Engineer: A tyrosine stands out on the helical surface of our target, a phosphotransferase from Desulfovibrionaceae. The binder is a nanobody, numbered sequentially along the chain rather than by an antibody scheme.

The target sequence is: MSKDNMKKSRFVIDESLRGLIPYFVVHQFDELEIMEKSLKDGNLEEVSRLGHSLKGAAANFCLDPLSKLGVAIQDVSKLGMTDALGSLVAKYRDYLEELKKMQD

The starting nanobody is: EVQLVESGGGVVQPGGSLRLSCAASGFTSSGSVDSWVRQAPGKGPEWVSQIGQSSGRTYYADSVKGRFTISRDNSKNTLYLQMNSLRPEDTALYYCARWRVKTNTLDSSSQGTLVTVSS

How do they meet?

Analyst: Every structure and effect on binding here is a model's prediction, with no assay behind it. That tyrosine, target Y23, touches binder S35, W47, Q50, W99 and L106. Further along the helix, target D30 hydrogen-bonds to binder residues 53 to 55.

Engineer: Each step edits the best binder so far, the parent sequence. Is D34E with S55G enhancing, neutral or detrimental?

Analyst: Strongly detrimental, by prediction. In the parent, binder D34 hydrogen-bonds to target Y23, and binder S55 to target D30. Glutamate lengthens one side chain and glycine removes the other, but the variant has no reliable pose, and either edit could be responsible.

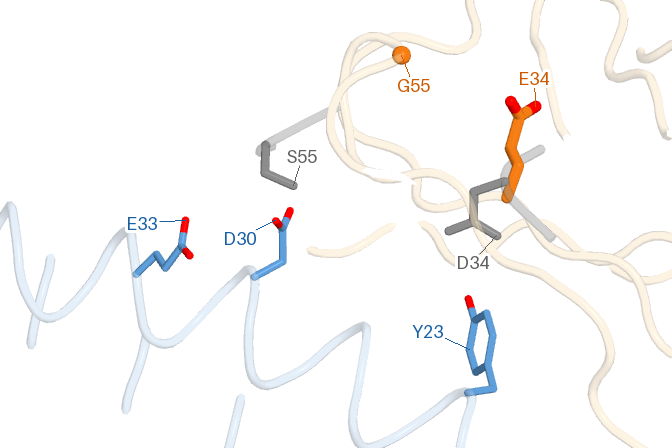
Binder S55G and D34E on the parent's pose near target Y23, D30 and E33, with old side chains gray, new ones orange and target residues blue. In every panel, a dashed line is a polar contact in that particular model; the text counts only contacts that most of the models share.

Engineer: Which way do Q50R and T103G shift affinity?

Analyst: Sharply downward in the model, with no dependable pose. Binder Q50 rests against target Y23 and V26, while binder T103 has a backbone hydrogen bond with target N60. Arginine might crowd the helix, or glycine might loosen the loop.

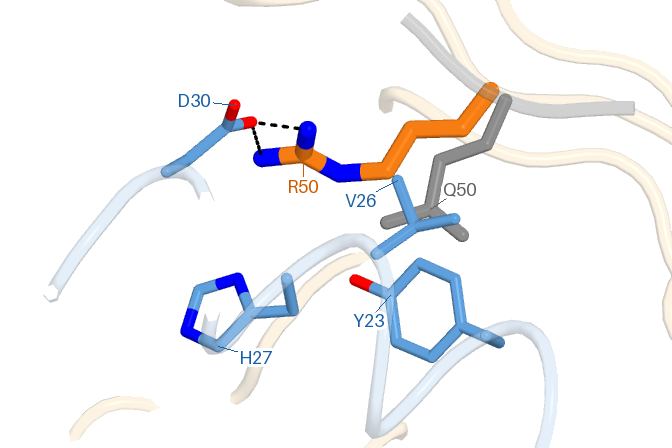
Binder Q50R beside target Y23, V26, H27 and D30.

Engineer: What does T103I do to the bound state?

Analyst: Its predicted stability is about the same, so the parent sequence stays. The backbone bond with target N60 survives, plausibly because it doesn't need threonine's hydroxyl. Binder N104 loses its contact with target G56 at no evident cost.

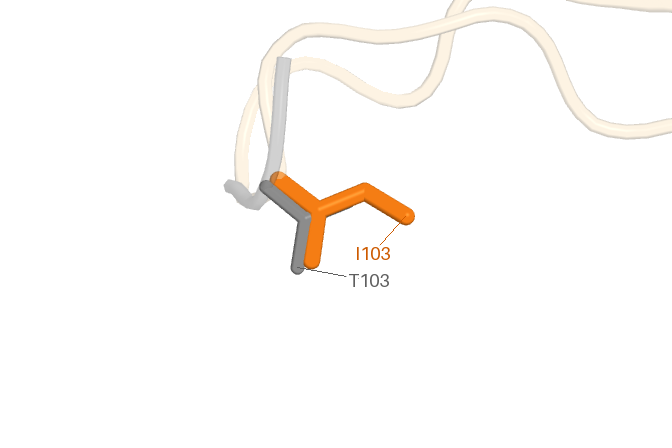
Binder T103I, with no target residue close enough to draw.

Engineer: Imagine a binder differing from the parent only by Q50R. How does it compare?

Analyst: Its expected affinity is far lower, so this edit does harm without T103G. No convincing pose emerges. I infer that the space against target Y23 and V26 suits neutral glutamine better than long, charged arginine.

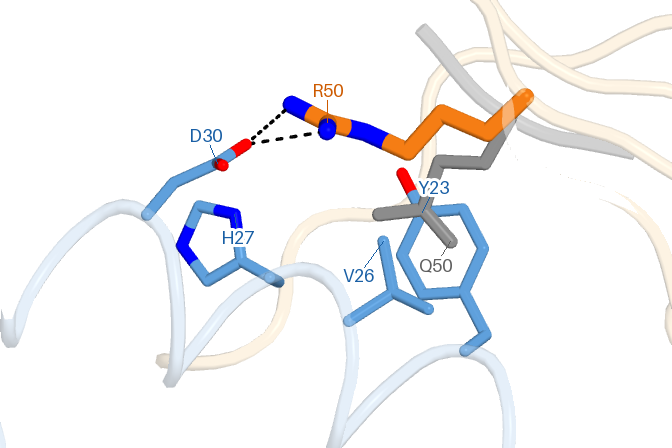
Binder Q50R with target Y23, V26, H27 and D30.

Engineer: How would you classify D34M?

Analyst: As heavily detrimental to predicted affinity. Methionine lacks the carboxylate that hydrogen-bonds to target Y23, and it is longer too. Either difference could explain why the binder can't be placed with confidence.

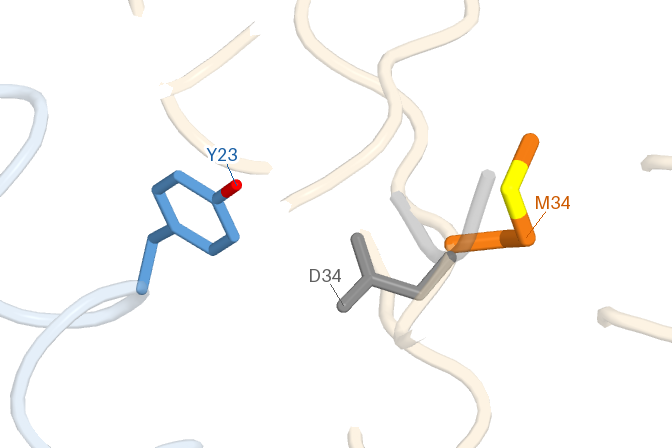
Binder D34M next to target Y23.

Engineer: Where does affinity go with R57I and L106I?

Analyst: It likely drops steeply. Binder R57 has a salt bridge to target E33, which isoleucine cannot make. Binder L106 lies against target L20 and Y23, where branching nearer the backbone may fit poorly. The pose is uncertain, and the two effects aren't separated.

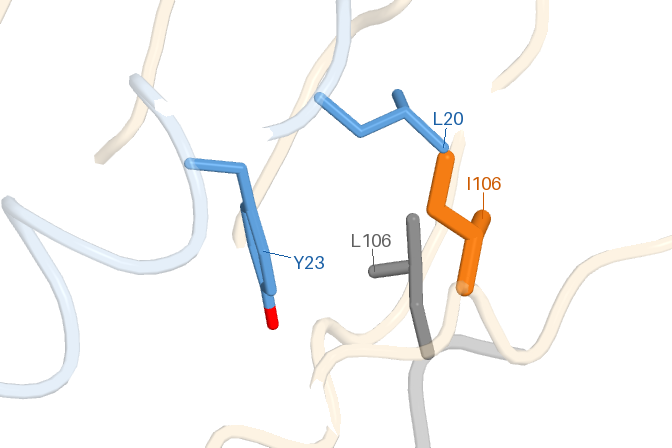
Binder L106I on the parent's pose, near target L20 and Y23.

Engineer: How does D34E alone affect the bound state?

Analyst: The modelled complex is greatly destabilised, even without S55G. Glutamate keeps the charge yet gives no reliable pose, which suggests that aspartate's shorter reach to target Y23 matters in this parent.

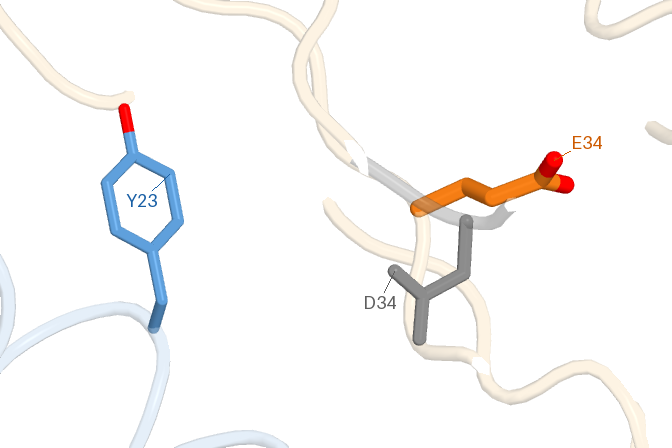
Binder D34E next to target Y23.

Engineer: Suppose the differences are D34Y and S55T. How does affinity compare?

Analyst: It is predicted to be much lower, with no settled pose. Threonine keeps a hydroxyl that could bond to target D30, whereas tyrosine puts a bulky ring where aspartate meets target Y23. The single edits at binder position 34 make D34Y the likelier cause, though it isn't isolated.

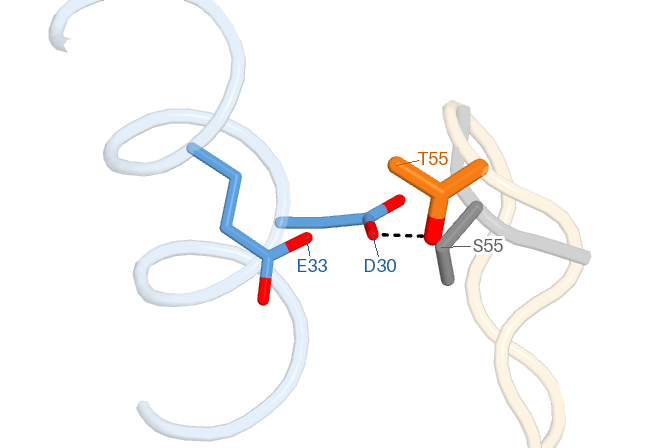
Binder S55T beside target D30 and E33.

Engineer: Classify D34R with Y59W.

Analyst: Severely detrimental, the model says. Arginine reverses the charge facing target Y23, and tryptophan enlarges the ring lying on target V26. No trustworthy pose results, and replacing binder D34 may be enough to explain that.

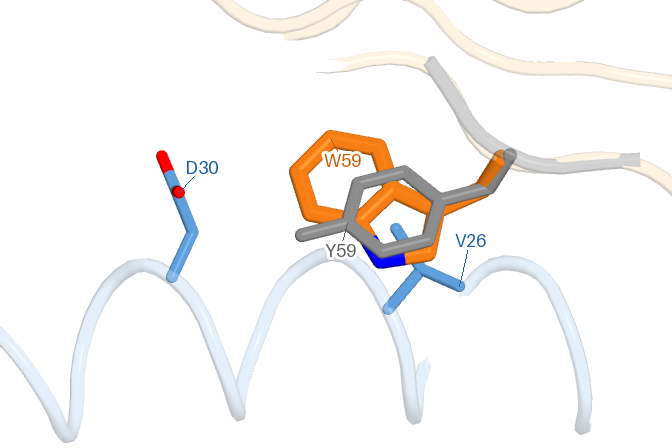
Binder Y59W on the parent's pose, near target V26 and D30.

Engineer: In which direction do Y59E and V101G move affinity?

Analyst: Upward, by prediction, and both enter the parent sequence. Binder E59 keeps tyrosine's contact with target V26 and adds a salt bridge to target K100. Binder V101 has no steady contact, and its replacement, G101, only grazes target H27.

The pose also shifts. Binder D34 loses its bond to target Y23, and binder V37 and P45 leave target L20. Binder R57 now lies on target F29, close to the like charges of target R93 and K100. The new salt bridge may help, as may a more flexible loop, but neither edit can take sole credit.

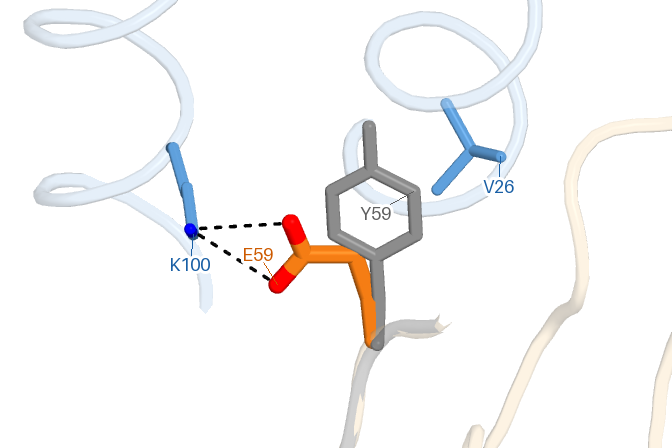
Binder Y59E near target V26 and K100, with the earlier binder laid onto the variant's pose.

Engineer: How would you characterise R57Y's impact on the bound state?

Analyst: The computed complex is stabilised, and the edit is carried forward. Tyrosine keeps the contact with target F29 and also lies against target V26 and E33. A neutral ring probably suits this patch, covering nonpolar surface without being repelled by target R93 and K100. Binder Q50 also gains a hydrogen bond to the backbone of target Y23, and binder S54 gains contact with target I34.

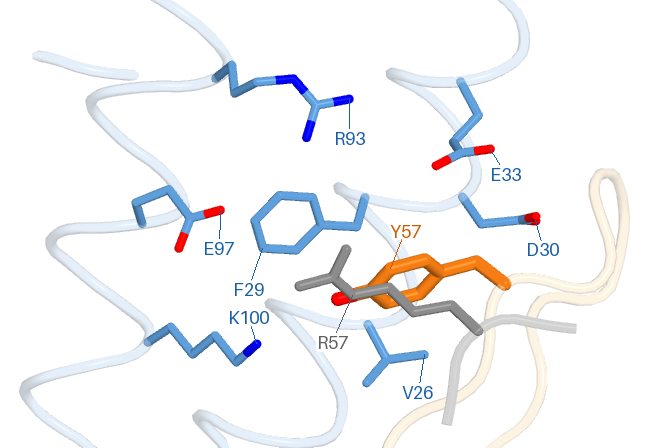
Binder R57Y among target V26, F29, D30, E33, R93, E97 and K100.

Engineer: Picture that parent with S55R and N104L. How would it bind?

Analyst: Far more weakly, in the prediction, and without a credible pose. Binder S55 hydrogen-bonds to target D30 and touches target E33. Binder N104 sits against target F24 and F61 while hydrogen-bonding to target N60 and the backbone of target A57. Leucine is similar in size but lacks the amide for those bonds. The arginine could contribute too.

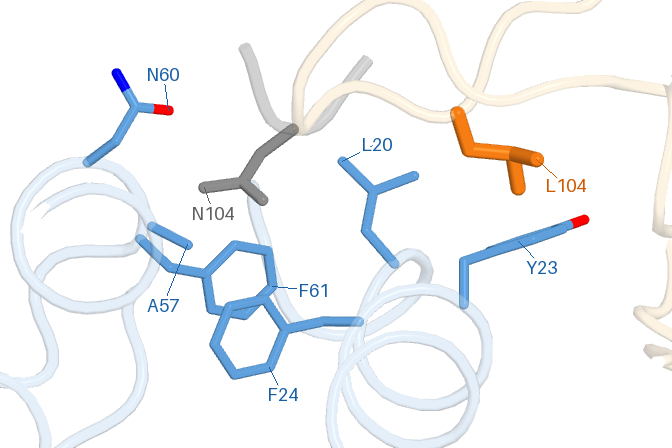
Binder N104L on the parent's pose, among target L20, Y23, F24, A57, N60 and F61.

Engineer: Are E59S and W99S together enhancing, neutral or detrimental?

Analyst: Very detrimental to computed affinity. Binder W99 spans target L20, Y23, F24, H27 and F61, a largely aromatic surface that serine is too small to cover. E59S also removes the charge that pairs with target K100. Either loss might leave the pose as uncertain as it is.

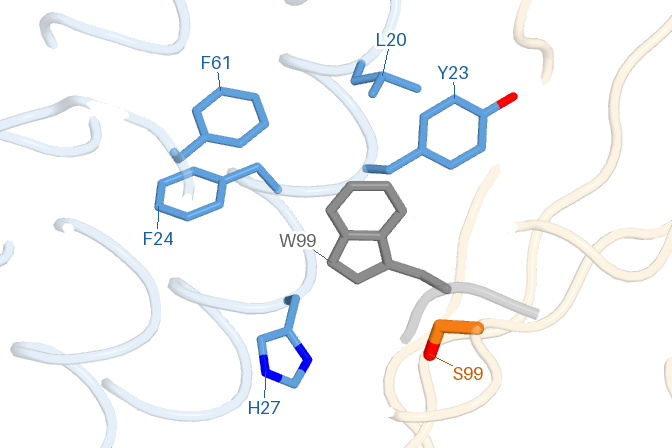
Binder W99S on the parent's pose, among target L20, Y23, F24, H27 and F61.

Engineer: Predict the direction for N104E.

Analyst: Affinity likely falls a long way, and no firm pose is found. Glutamate cannot donate asparagine's hydrogen bond to the backbone of target A57, and it brings a charge beside target F24 and F61. A need for the amide would fit both this and the N104L variant.

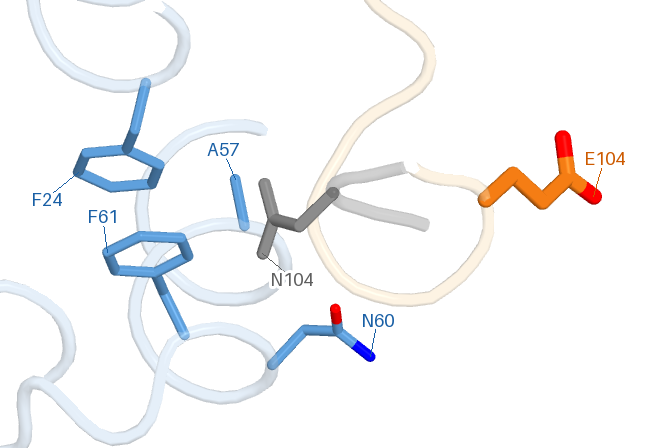
Binder N104E on the parent's pose, near target F24, A57, N60 and F61.

Engineer: What happens to the bound state with G52H and W99T?

Analyst: It is badly destabilised in the model, leaving the pose unresolved. Binder G52 just brushes target V26 and D30, so histidine may lack room. Threonine, like serine, cannot match tryptophan's broad contact around target Y23 and F24, although neither replacement of binder W99 comes alone.

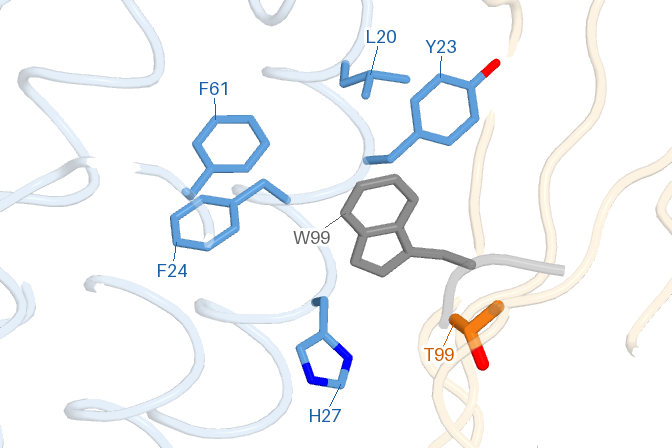
Binder W99T on the parent's pose, among target L20, Y23, F24, H27 and F61.

Engineer: Imagine a version with S54R and S55F. How does it compare with the parent?

Analyst: Its predicted affinity is higher, and both edits join the parent sequence. Binder R54 keeps serine's contact with target I34 and adds salt bridges to target E31 and E46, though target R49 puts a like charge nearby. Binder F55 gives up serine's side-chain bond to target D30 but lies across target E33 and I34.

Both positions keep their backbone bonds to target D30, and binder G56 and Y57 now add theirs. Charge pairing, wider packing and this backbone grip could each contribute.

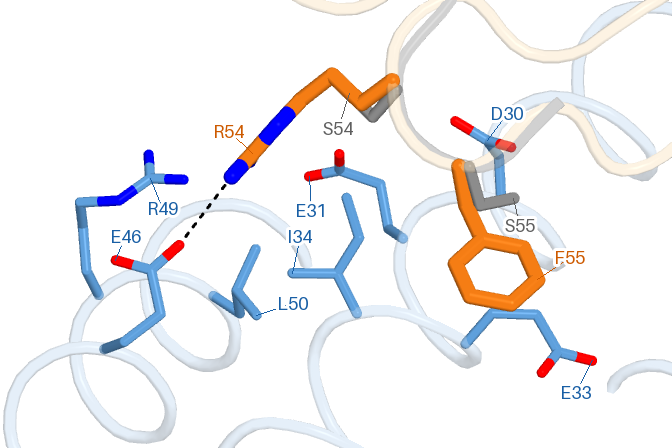
Binder S54R and S55F among target D30, E31, E33, I34, E46, R49 and L50.

Engineer: How do you classify R54K with N104L?

Analyst: As strongly detrimental to expected affinity, with no reliable pose. Lysine stays positive but may not bridge target E31 and E46 as arginine does. Leucine again removes the amide that bonds to target A57 and N60. I suspect N104L, since both variants carrying it fare poorly, but neither isolates it.

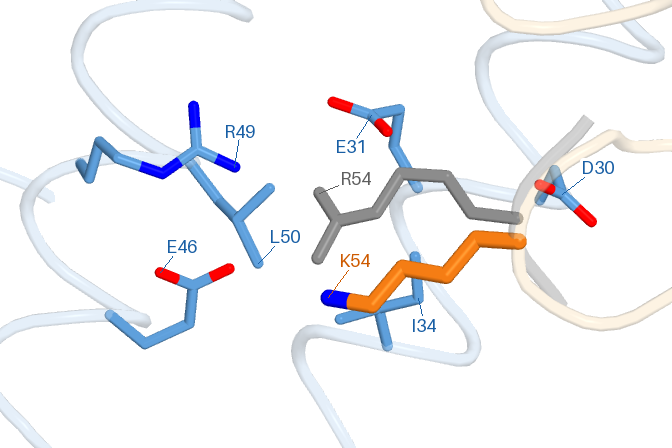
Binder R54K on the parent's pose, among target D30, E31, I34, E46, R49 and L50.

Engineer: Which way does S35R shift affinity?

Analyst: Far downward, by prediction. The small binder S35 sits directly against target Y23. Arginine probably cannot fit there, though there is no dependable pose to show a clash.

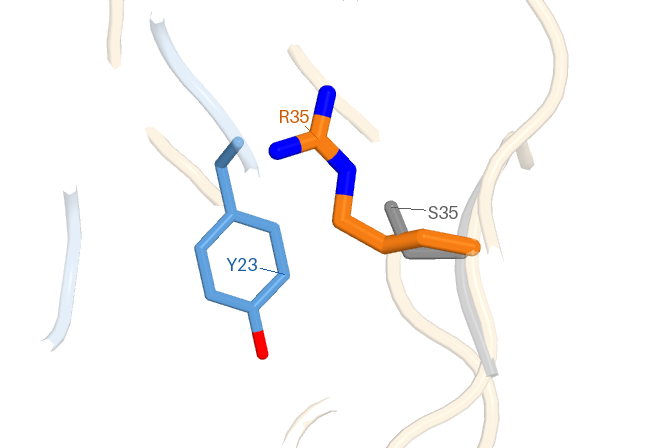
Binder S35R on the parent's pose, beside target Y23.

Engineer: Which design ranks highest overall?

Analyst: The one carrying S54R, S55F, R57Y, Y59E and V101G. It is predicted to bind far better than the start, with a confidently modelled interface.

Its sequence is: EVQLVESGGGVVQPGGSLRLSCAASGFTSSGSVDSWVRQAPGKGPEWVSQIGQRFGYTEYADSVKGRFTISRDNSKNTLYLQMNSLRPEDTALYYCARWRGKTNTLDSSSQGTLVTVSS

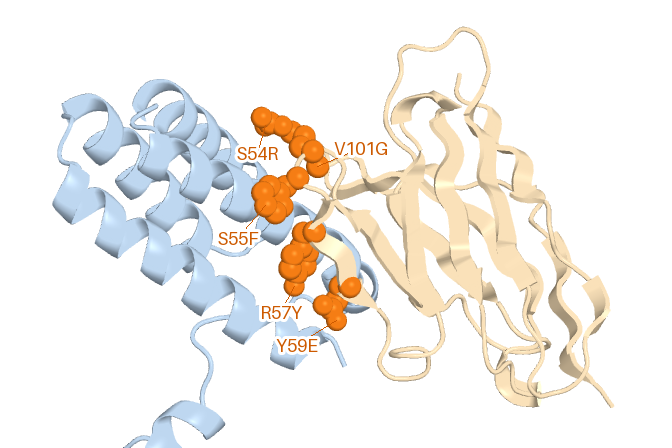
The whole final complex, with the target pale blue, the binder pale orange and side chains that differ from the start as orange spheres.

Engineer: So what does this target want from a binder?

Analyst: The predictions favor a close fit around target Y23, formed by binder V37, W47 and L106 with a small S35, a neutral Q50 and a broad aromatic W99. Beside these, they favor an amide at binder position 104, bonding to target A57 and N60.

Along the helix, they favor a binder loop at 53 to 57 whose backbone grips target D30, with a neutral ring at 57 over target V26 and F29. From paired edits, they also support binder R54 facing target E31 and E46, binder F55 over target E33 and I34, and binder E59 facing target K100, accompanied by binder G101.

On the binder, they argue against arginine at 35 or 50 and glutamate at 104, and less directly against leucine at 104 or small residues at 99. Keeping binder D34 is prudent, since every variant replacing it fares much worse, though that evidence comes from the starting pose and its bond to target Y23 is absent from the final model.